Side-chain variants of a minibinder against ribosomal pseudouridine synthase C

The starting design is an 82-residue minibinder that sits against bacterial ribosomal large subunit pseudouridine synthase C through its second, third and fourth helices and nearby loops. All structures and effects on binding described here are computed by a structure prediction model, and none is measured.

Target sequence: MSIIIQVPDHILYEDNYILVVNKPCSLMVEPDRNGHPNLLQQVQKYVKKSLHPNKEVYVQHIHRLDRPVSGIVLFAKKKSMLKELSEQFAQRTVKKYYQALTRKVTTNGKGALNHWHFKDSKNKKAILYKEEQQETSAVSLGYSTSDYNADYTLWDIQLNTGKYHQIRAQLSFEGYPILGDECYKSTDVYAPNAIALHACKLEFVHPVSKESMRLEAQPNWLV

Starting design: MDERFERAYRIMRRFLEDQRRQGRKPDPNELEIELSEHDFDDDEEQAEFARRYRERKARRGGSLSEDEEDLLLVLLRPLAPV

Modelled complex:
């Protein structure tokens, strides 16, 4: 499946230093060996069109979302911005918020999920444990749940850590796989190459002005 | 393990040589694809490789080229949390 977007229609913020985009489902952020469409290359083409001919273009993503996940992706338009923003992610000063849909929970509430995480690189899957195991890392998220409709629960999630497939694995481990997430045992039909997980808000410090940035993107649930 | 990092080092050196031979500016996203195809796709491992690469270059009395700096900057992008 190939997704080509009109990048200007997906821009949440742009200046000379950074670009923030609302990624649709079913689109990789980064290139792969098979040459499938990806957001980075489409953004690079967009930025190149807005510059003088022969000007060298620099655009790199700071972080990424899984192909089936929608929402906010931050790009640097300069190498120094990539370095500065990457340091914010590494120091965990960036606040990352997600929304997800699952089958109905037993009781709505607020809480935290804390597990021990291992990335199985061969199978491209996260494995979680309740107790620390060798080569595992602590993962944590905060959540609150509410009714989305008669069939589904809405999860509002703040990530405290950012490990491979963390949200997908943690919700499934608790018995509530995200809609469409077959890798993590969902039996719900959602949409091709998509799961009901959306990066809805990102808070960080602008790398030049040092102002607090808060960017929001509403989900487009396919239910 | 030291064998995995030695393999990653050879991949990066070969990648740089191939790009130079083709007259192309090395693309860090293509390097990440090459590393991933050899099961070297963990963000923390890539960051550690980048640190080891810098250290080896310095121990041998060399400095990083601009192309090497650009590649390593991307590999260090997802720094491991403490």
């Amino acid at each position: 499946m190939s997704i080509i977007i009109q990048v200007p229609d997906h821009i949440l913020y742009e200046d000379n230093y950074i670009l923030v985009v609302n990624k649709p489902c079913s689109l990789m952020v980064e290139p792969d060996r098979n040459g499938h469409p990806n957001l980075l290359q489409q953004v690079q083409k967009y930025v190149k069109k807005s510059l003088h001919p022969n000007k060298e273009v620099y655009v790199q993503h700071i972080h990424r979302l899984d192909r089936p996940v929608s929402g906010i992706v931050l790009f640097a338009k300069k190498k120094s911005m990539l370095k500065e923003l990457s340091e914010q992610f590494a120091q965990r000063t960036v606040k990352k918020y997600y929304q997800a849909l699952t089958r109905k929970v037993t009781t709505n509430g607020k809480g935290a999920l804390n597990h021990w995480h291992f990335k199985d690189s061969k199978n491209k899957k996260a494995i979680l444990y309740k107790e620390e195991q060798q080569e595992t890392s602590a993962v944590s998220l905060g959540y609150s749940t509410s009714d989305y409709n008669a069939d589904y629960t809405l999860w509002d999630i703040q990530l405290n850590t950012g490990k491979y497939h963390q949200i997908r694995a943690q919700l499934s481990f608790e018995g509530y796989p995200i809609l469409g997430d077959e890798c993590y045992k969902s039996t719900d039909v959602y949409a091709p190459n998509a799961i009901a997980l959306h990066a809805c808000k990102l808070e960080f410090v602008h790398p030049v002005s040092k102002e607090s940035m808060r960017l929001e993107a509403q989900p487009n649930w396919l239910v | 393990m030291d064998e995995r990092f030695e393999r990653a080092y050879r991949i990066m050196r070969r990648f740089l040589e191939d790009q130079r031979r083709q007259g192309r500016k090395p693309d860090p996203n293509e390097l990440e694809i090459e590393l991933s195809e050899h099961d070297f796709d963990d963000d923390e491992e890539q960051a550690e490789f980048a640190r080891r690469y810098r250290e080896r270059k310095a121990r041998r009395g060399g400095s990083l080229s601009e192309d090497e700096e650009d590649l390593l900057l991307v590999l260090l992008r997802p720094l491991a949390p403490v």

On binder helix 2, Asn29, Ile33 and Glu37 lie along the target loop from Pro31 to Arg33. The binder's Asp41, Asp43 and Glu44 pair with target Lys124, Arg64 and Lys163, respectively. Asp70 and Leu73 of binder helix 4 meet the target helix bearing Lys79 and Leu82, and binder Arg77 reaches target His61 and Ile62. Each round changes the parent sequence, meaning the best design so far, and is compared with it.

Round 1 puts glutamine in place of Glu37, and predicted binding is about the same. The glutamate forms a salt bridge with target Arg33, which the neutral amide only grazes. This charge pair seems to contribute little by itself, and the parent sequence stays.

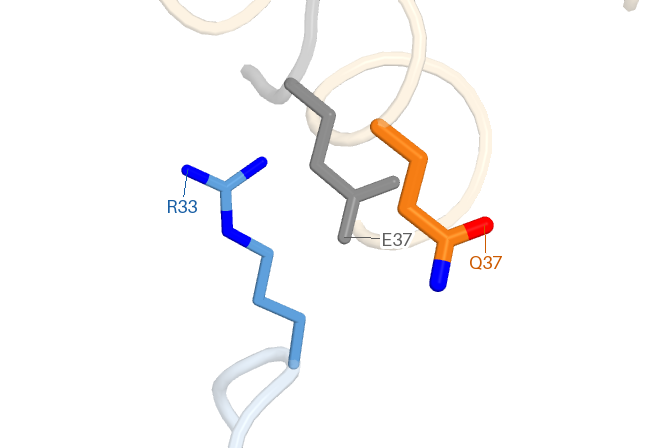
Glutamine in place of Glu37 beside target Arg33, with the old side chain in gray, the new one in orange and target residues in blue. Only one of the repeated predictions is pictured each time, with dashes for its possible hydrogen bonds; the description keeps to bonds found in a majority of the models.

In round 2, phenylalanine in place of Lys25 and leucine in place of Asp70 score below the parent sequence. The ring settles against target Tyr58 and Lys79, and the leucine against Lys79 and Leu82, but the salt bridges to target Lys79 and Arg33 disappear. The added nonpolar contact may not repay those losses, although neither change is tested alone.

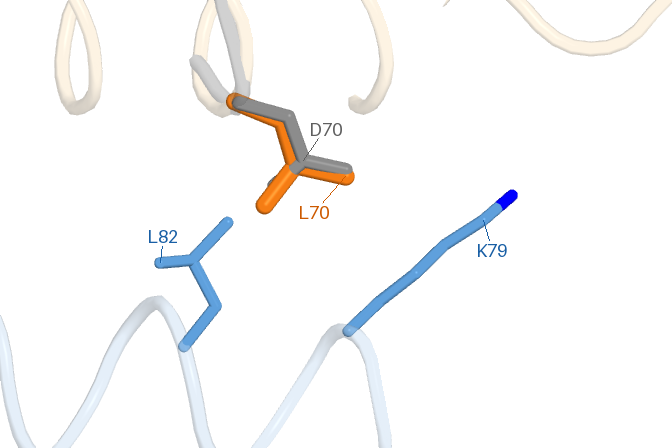
Leucine in place of Asp70 near target Lys79 and Leu82, with the old binder laid onto the new pose.

Round 3 has histidine in place of Asn29 and tyrosine in place of Ile33, and predicted binding is weaker. The histidine retains the hydrogen bond to target Gln60 and reaches Leu40, while the tyrosine adds a hydrogen bond to the backbone of target Pro31. Binder Glu37 loses its salt bridge, but round 1 tolerates that, so the contacts do not explain the decline.

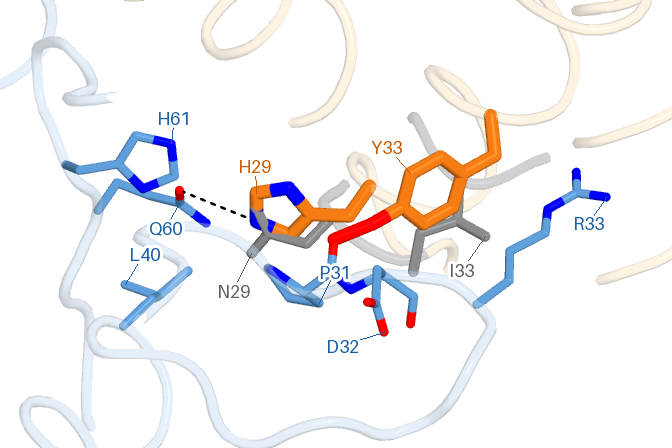
Histidine in place of Asn29 and tyrosine in place of Ile33, with target Pro31, Asp32, Arg33, Leu40 and Gln60.

With alanine in place of Leu73 and histidine in place of Arg77, the round 4 variant is less likely to bind, by the model. Leu73 rests against target Lys79, Leu82 and Lys83, a surface that alanine hardly reaches. The histidine touches target Ile62 but lacks the arginine's hydrogen bonds to His61. Together, the shorter side chains probably leave this patch poorly covered.

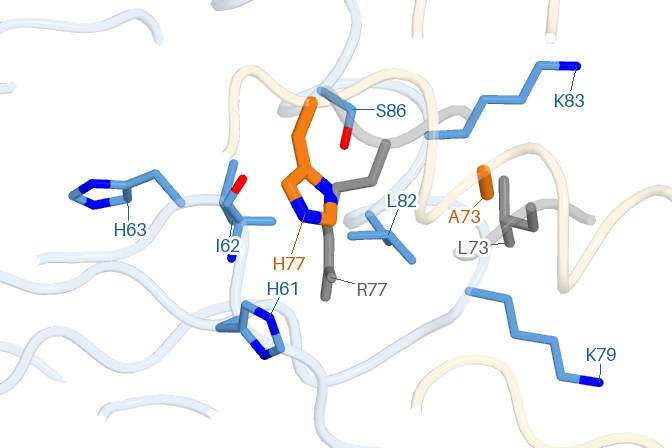
Alanine in place of Leu73 and histidine in place of Arg77, among target His61, Ile62, Lys79, Leu82 and Lys83.

Round 5, with methionine in place of both Asp41 and Arg77, scores below the parent sequence. Met77 preserves contact with target His61, Ile62 and Leu82 without the hydrogen bonds. Met41 gives up the salt bridge to target Lys124, and binder Asp43 loses its bridge to target Arg64. The lost polar contacts are a plausible cause, but the cost cannot be assigned to either change.

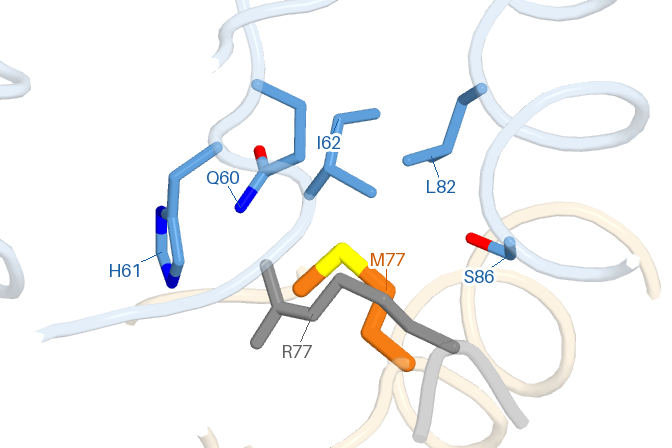
Methionine in place of Arg77, with target Gln60, His61, Ile62 and Leu82.

Threonine in place of Arg77, the only change in round 6, leaves predicted binding essentially level and is not kept. The small side chain touches just target Leu82, while binder Val82 gains a backbone hydrogen bond with target Gln166. Either that bond compensates, or the arginine matters less than its contacts suggest. The declines in rounds 4 and 5 therefore cannot simply be attributed to losing Arg77.

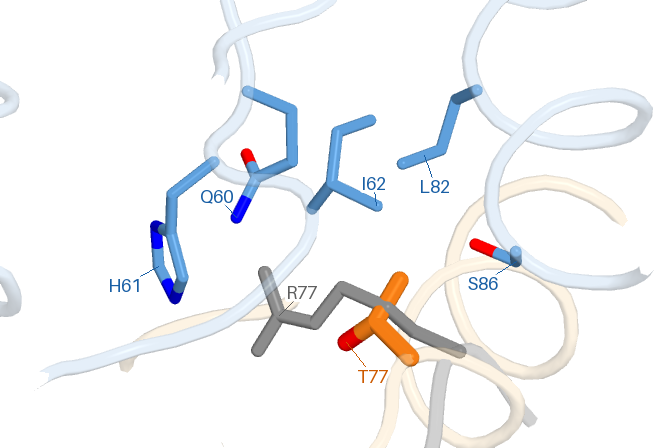
Threonine in place of Arg77, with target His61, Ile62 and Leu82.

Round 7 combines glutamine in place of Leu73 with asparagine in place of Arg77, and predicted binding weakens. The asparagine hydrogen-bonds to target Ser86 and the His61 backbone. The glutamine stays against target Leu82 and Lys83 but leaves Lys79. A polar amide may suit this partly nonpolar surface less well than leucine, though the asparagine could also contribute.

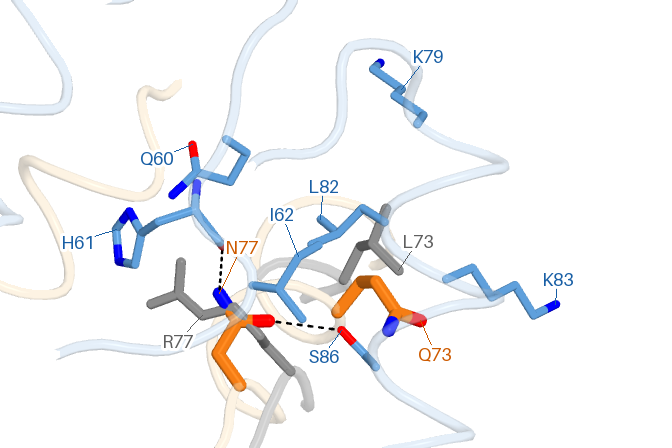
Glutamine in place of Leu73 and asparagine in place of Arg77, near target His61, Lys79, Leu82, Lys83 and Ser86.

In round 8, glutamate in place of Asn29 and aspartate in place of Leu73 score far below the parent sequence. The model cannot place this binder reliably, so there are no new contacts to interpret. One possible reason is the cost of burying charges where the old side chains meet target Pro31 and Leu82.

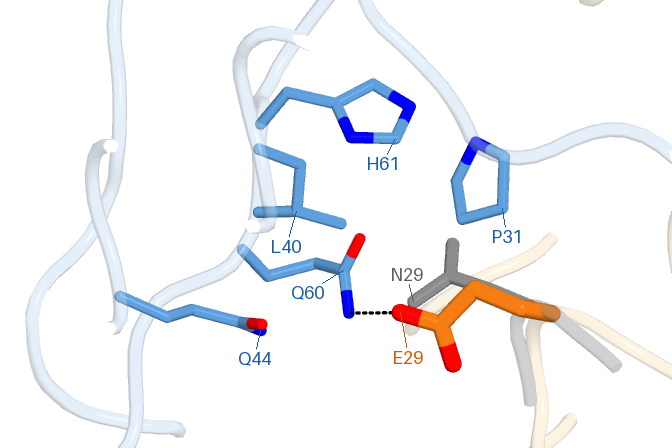
Glutamate in place of Asn29, with target Pro31, Leu40 and Gln60.

Round 9 puts leucine in place of Asn29, and the model finds binding less likely. Leucine lies against target Pro31 and Leu40 but cannot make the asparagine's hydrogen bond to Gln60. A small polar residue appears to fit better here. The bond may not be the whole reason, since the round 3 variant retains it and still declines.

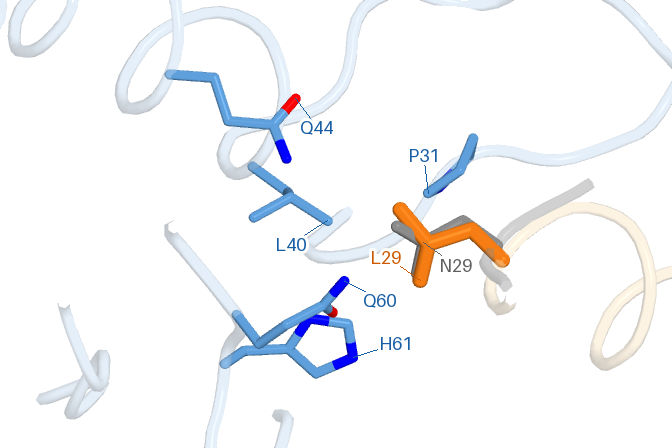
Leucine in place of Asn29, with target Pro31, Leu40 and Gln60.

Aspartate in place of both Glu37 and Glu66, in round 10, scores on a par with the parent sequence. Asp37 still pairs with target Arg33, and Asp66 gives up only a glancing contact with target Lys79. Binder Asp42 gains a salt bridge to target Lys119, perhaps offsetting the loss of the hydrogen bond from binder Asn29. The starting design remains the parent sequence.

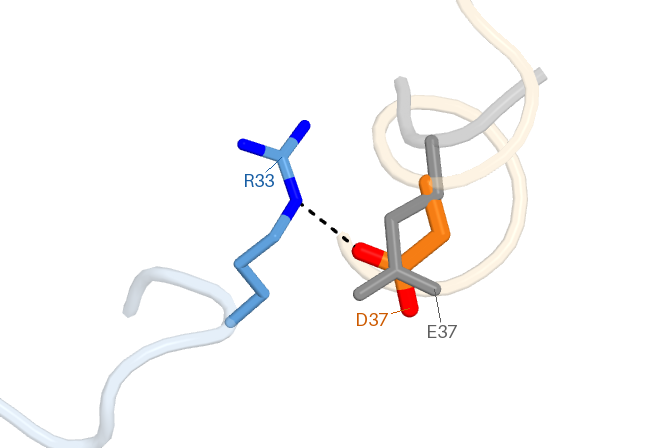
Aspartate in place of Glu37, beside target Arg33.

Round 11 introduces leucine in place of Asp39 and glycine in place of Leu79, and predicted binding is stronger. Neither old residue has a stable target contact, nor does Leu39, and Gly79 merely brushes target Arg64. Binder Pro78, however, now rests on target Ile62 and His63, while binder Asp43 loses its bridge to Arg64. Removing the bulky Leu79 may let the loop settle closer, though the two changes are not separated here. Both are carried forward.

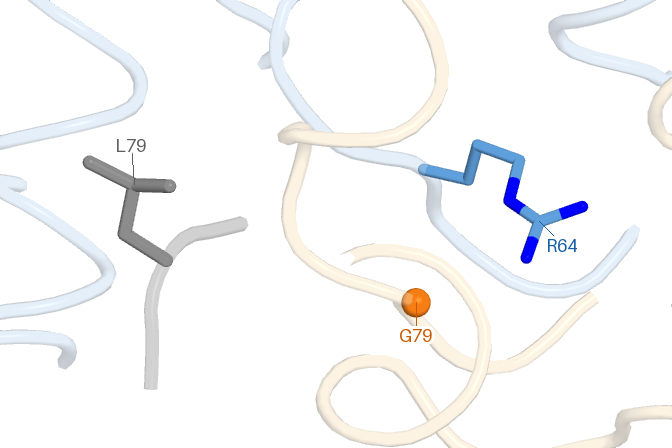
Glycine in place of Leu79 near target Arg64, with the old binder laid onto the new pose.

In round 12, tryptophan in place of both Ser36 and Val82 makes little difference to predicted binding. Where the old residues have at most faint contact, Trp36 meets target Lys119 and Trp82 meets target Tyr98 and Leu159. Binder Pro78 comes away from target Ile62, which may cancel any gain. Neither change is kept.

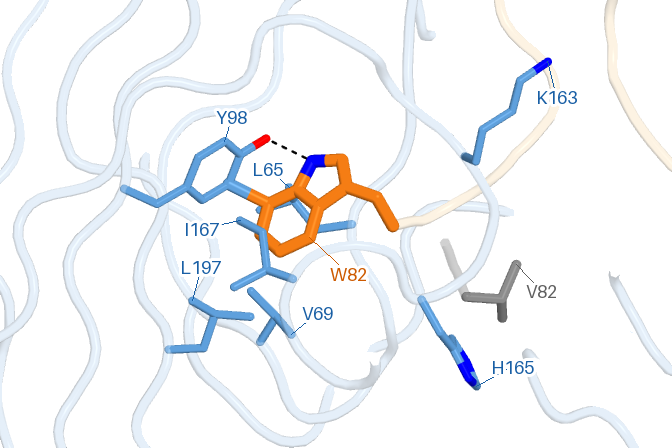
Tryptophan in place of Val82 near target Leu65, Tyr98 and Ile167, with the old binder laid onto the new pose.

Arginine in place of Ala47, in round 13, scores above the parent sequence and is retained. The alanine has no lasting contact with the target, whereas the long, positive arginine extends from helix 3 to form a salt bridge with target Glu87. As this is the only change, the new charge pair is the likely reason.

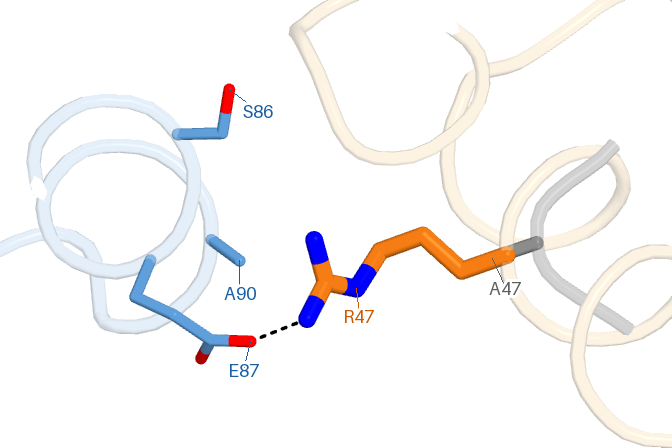
Arginine in place of Ala47, with target Ser86, Glu87 and Ala90.

Round 14 puts aspartate in place of Leu39 and serine in place of Gly79, and the variant is more likely to bind, by the model. The restored Asp39 hydrogen-bonds to target Ser121, which the leucine side chain cannot do, and binder Asp41 gains a salt bridge to target Lys119. Ser79 keeps the backbone hydrogen bond to target Arg64 that Gly79 makes in the parent sequence. The contacts point toward the acidic loop, but a share for serine cannot be excluded. Both changes are carried forward.

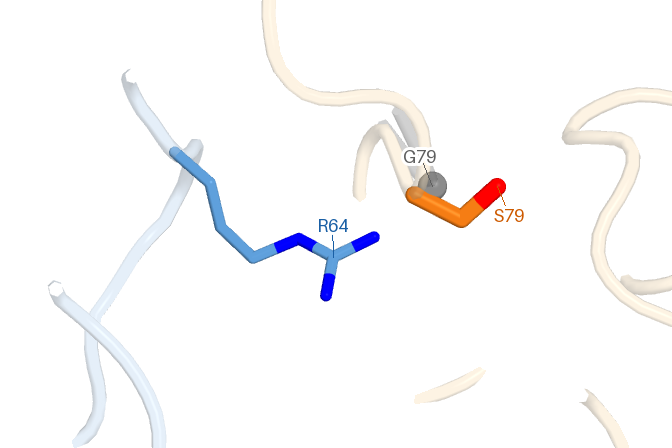
Serine in place of Gly79, beside target Arg64.

With leucine in place of Asp41 and alanine in place of Leu76, round 15 gives far weaker predicted binding, and the parent sequence stands. Leu41 cannot maintain the salt bridge to target Lys119, Ala76 loses a slight contact with target Ser86, and binder Pro78 shifts from target His63 to Ser86. The lost charge, a displaced final loop or both could be responsible.

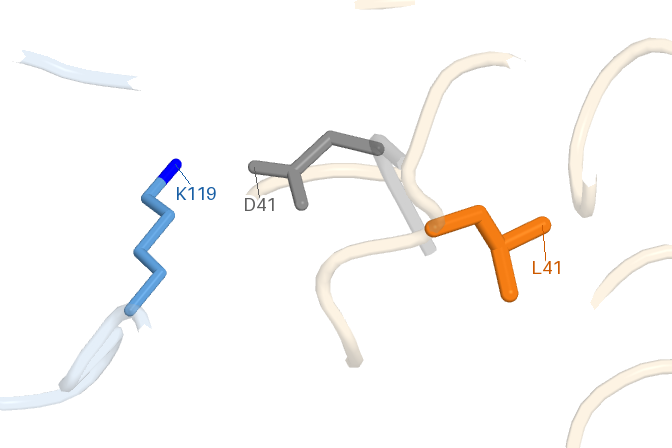
Leucine in place of Asp41, beside target Lys119.

The best design is that of round 14: MDERFERAYRIMRRFLEDQRRQGRKPDPNELEIELSEHDFDDDEEQREFARRYRERKARRGGSLSEDEEDLLLVLLRPSAPV

It differs from the start only by arginine in place of Ala47 and serine in place of Leu79, yet it scores far above the start, and its interface is predicted with confidence.

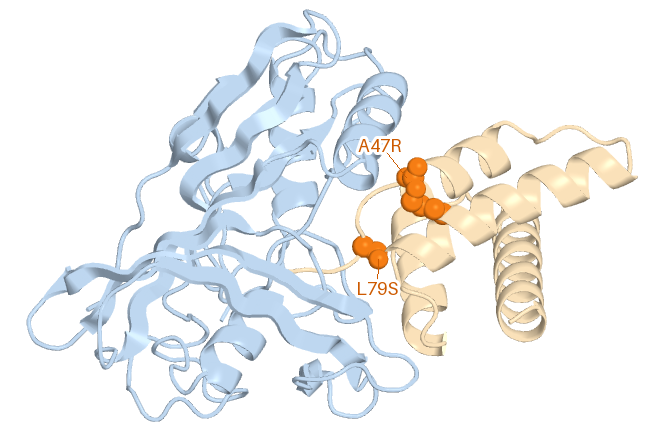
The final complex, with the target in pale blue, the binder in pale orange and the changed side chains, Arg47 and Ser79, as orange spheres.

Against this target, the predictions favor a positive side chain at binder position 47, facing target Glu87, and acidic residues at 39, 41 and 42, facing target Ser121, Lys119 and Lys163. They favor a small residue at 79, which accompanies close contact of binder Pro78 with target Ile62 and His63, with the binder's tail running on to target Tyr98 and Ile167. Asparagine is preferred at 29, beside target Gln60, and leucine appears to suit 73, against target Leu82, although that evidence comes from paired changes. Binder Glu37 tolerates glutamine or aspartate, and Arg77 tolerates threonine. The predictions argue against variants that shrink Leu73 or make it polar or charged, and those that put nonpolar residues in place of Asn29, Asp41 or Asp70. Variants with added aromatic bulk make new contacts but show no predicted gain.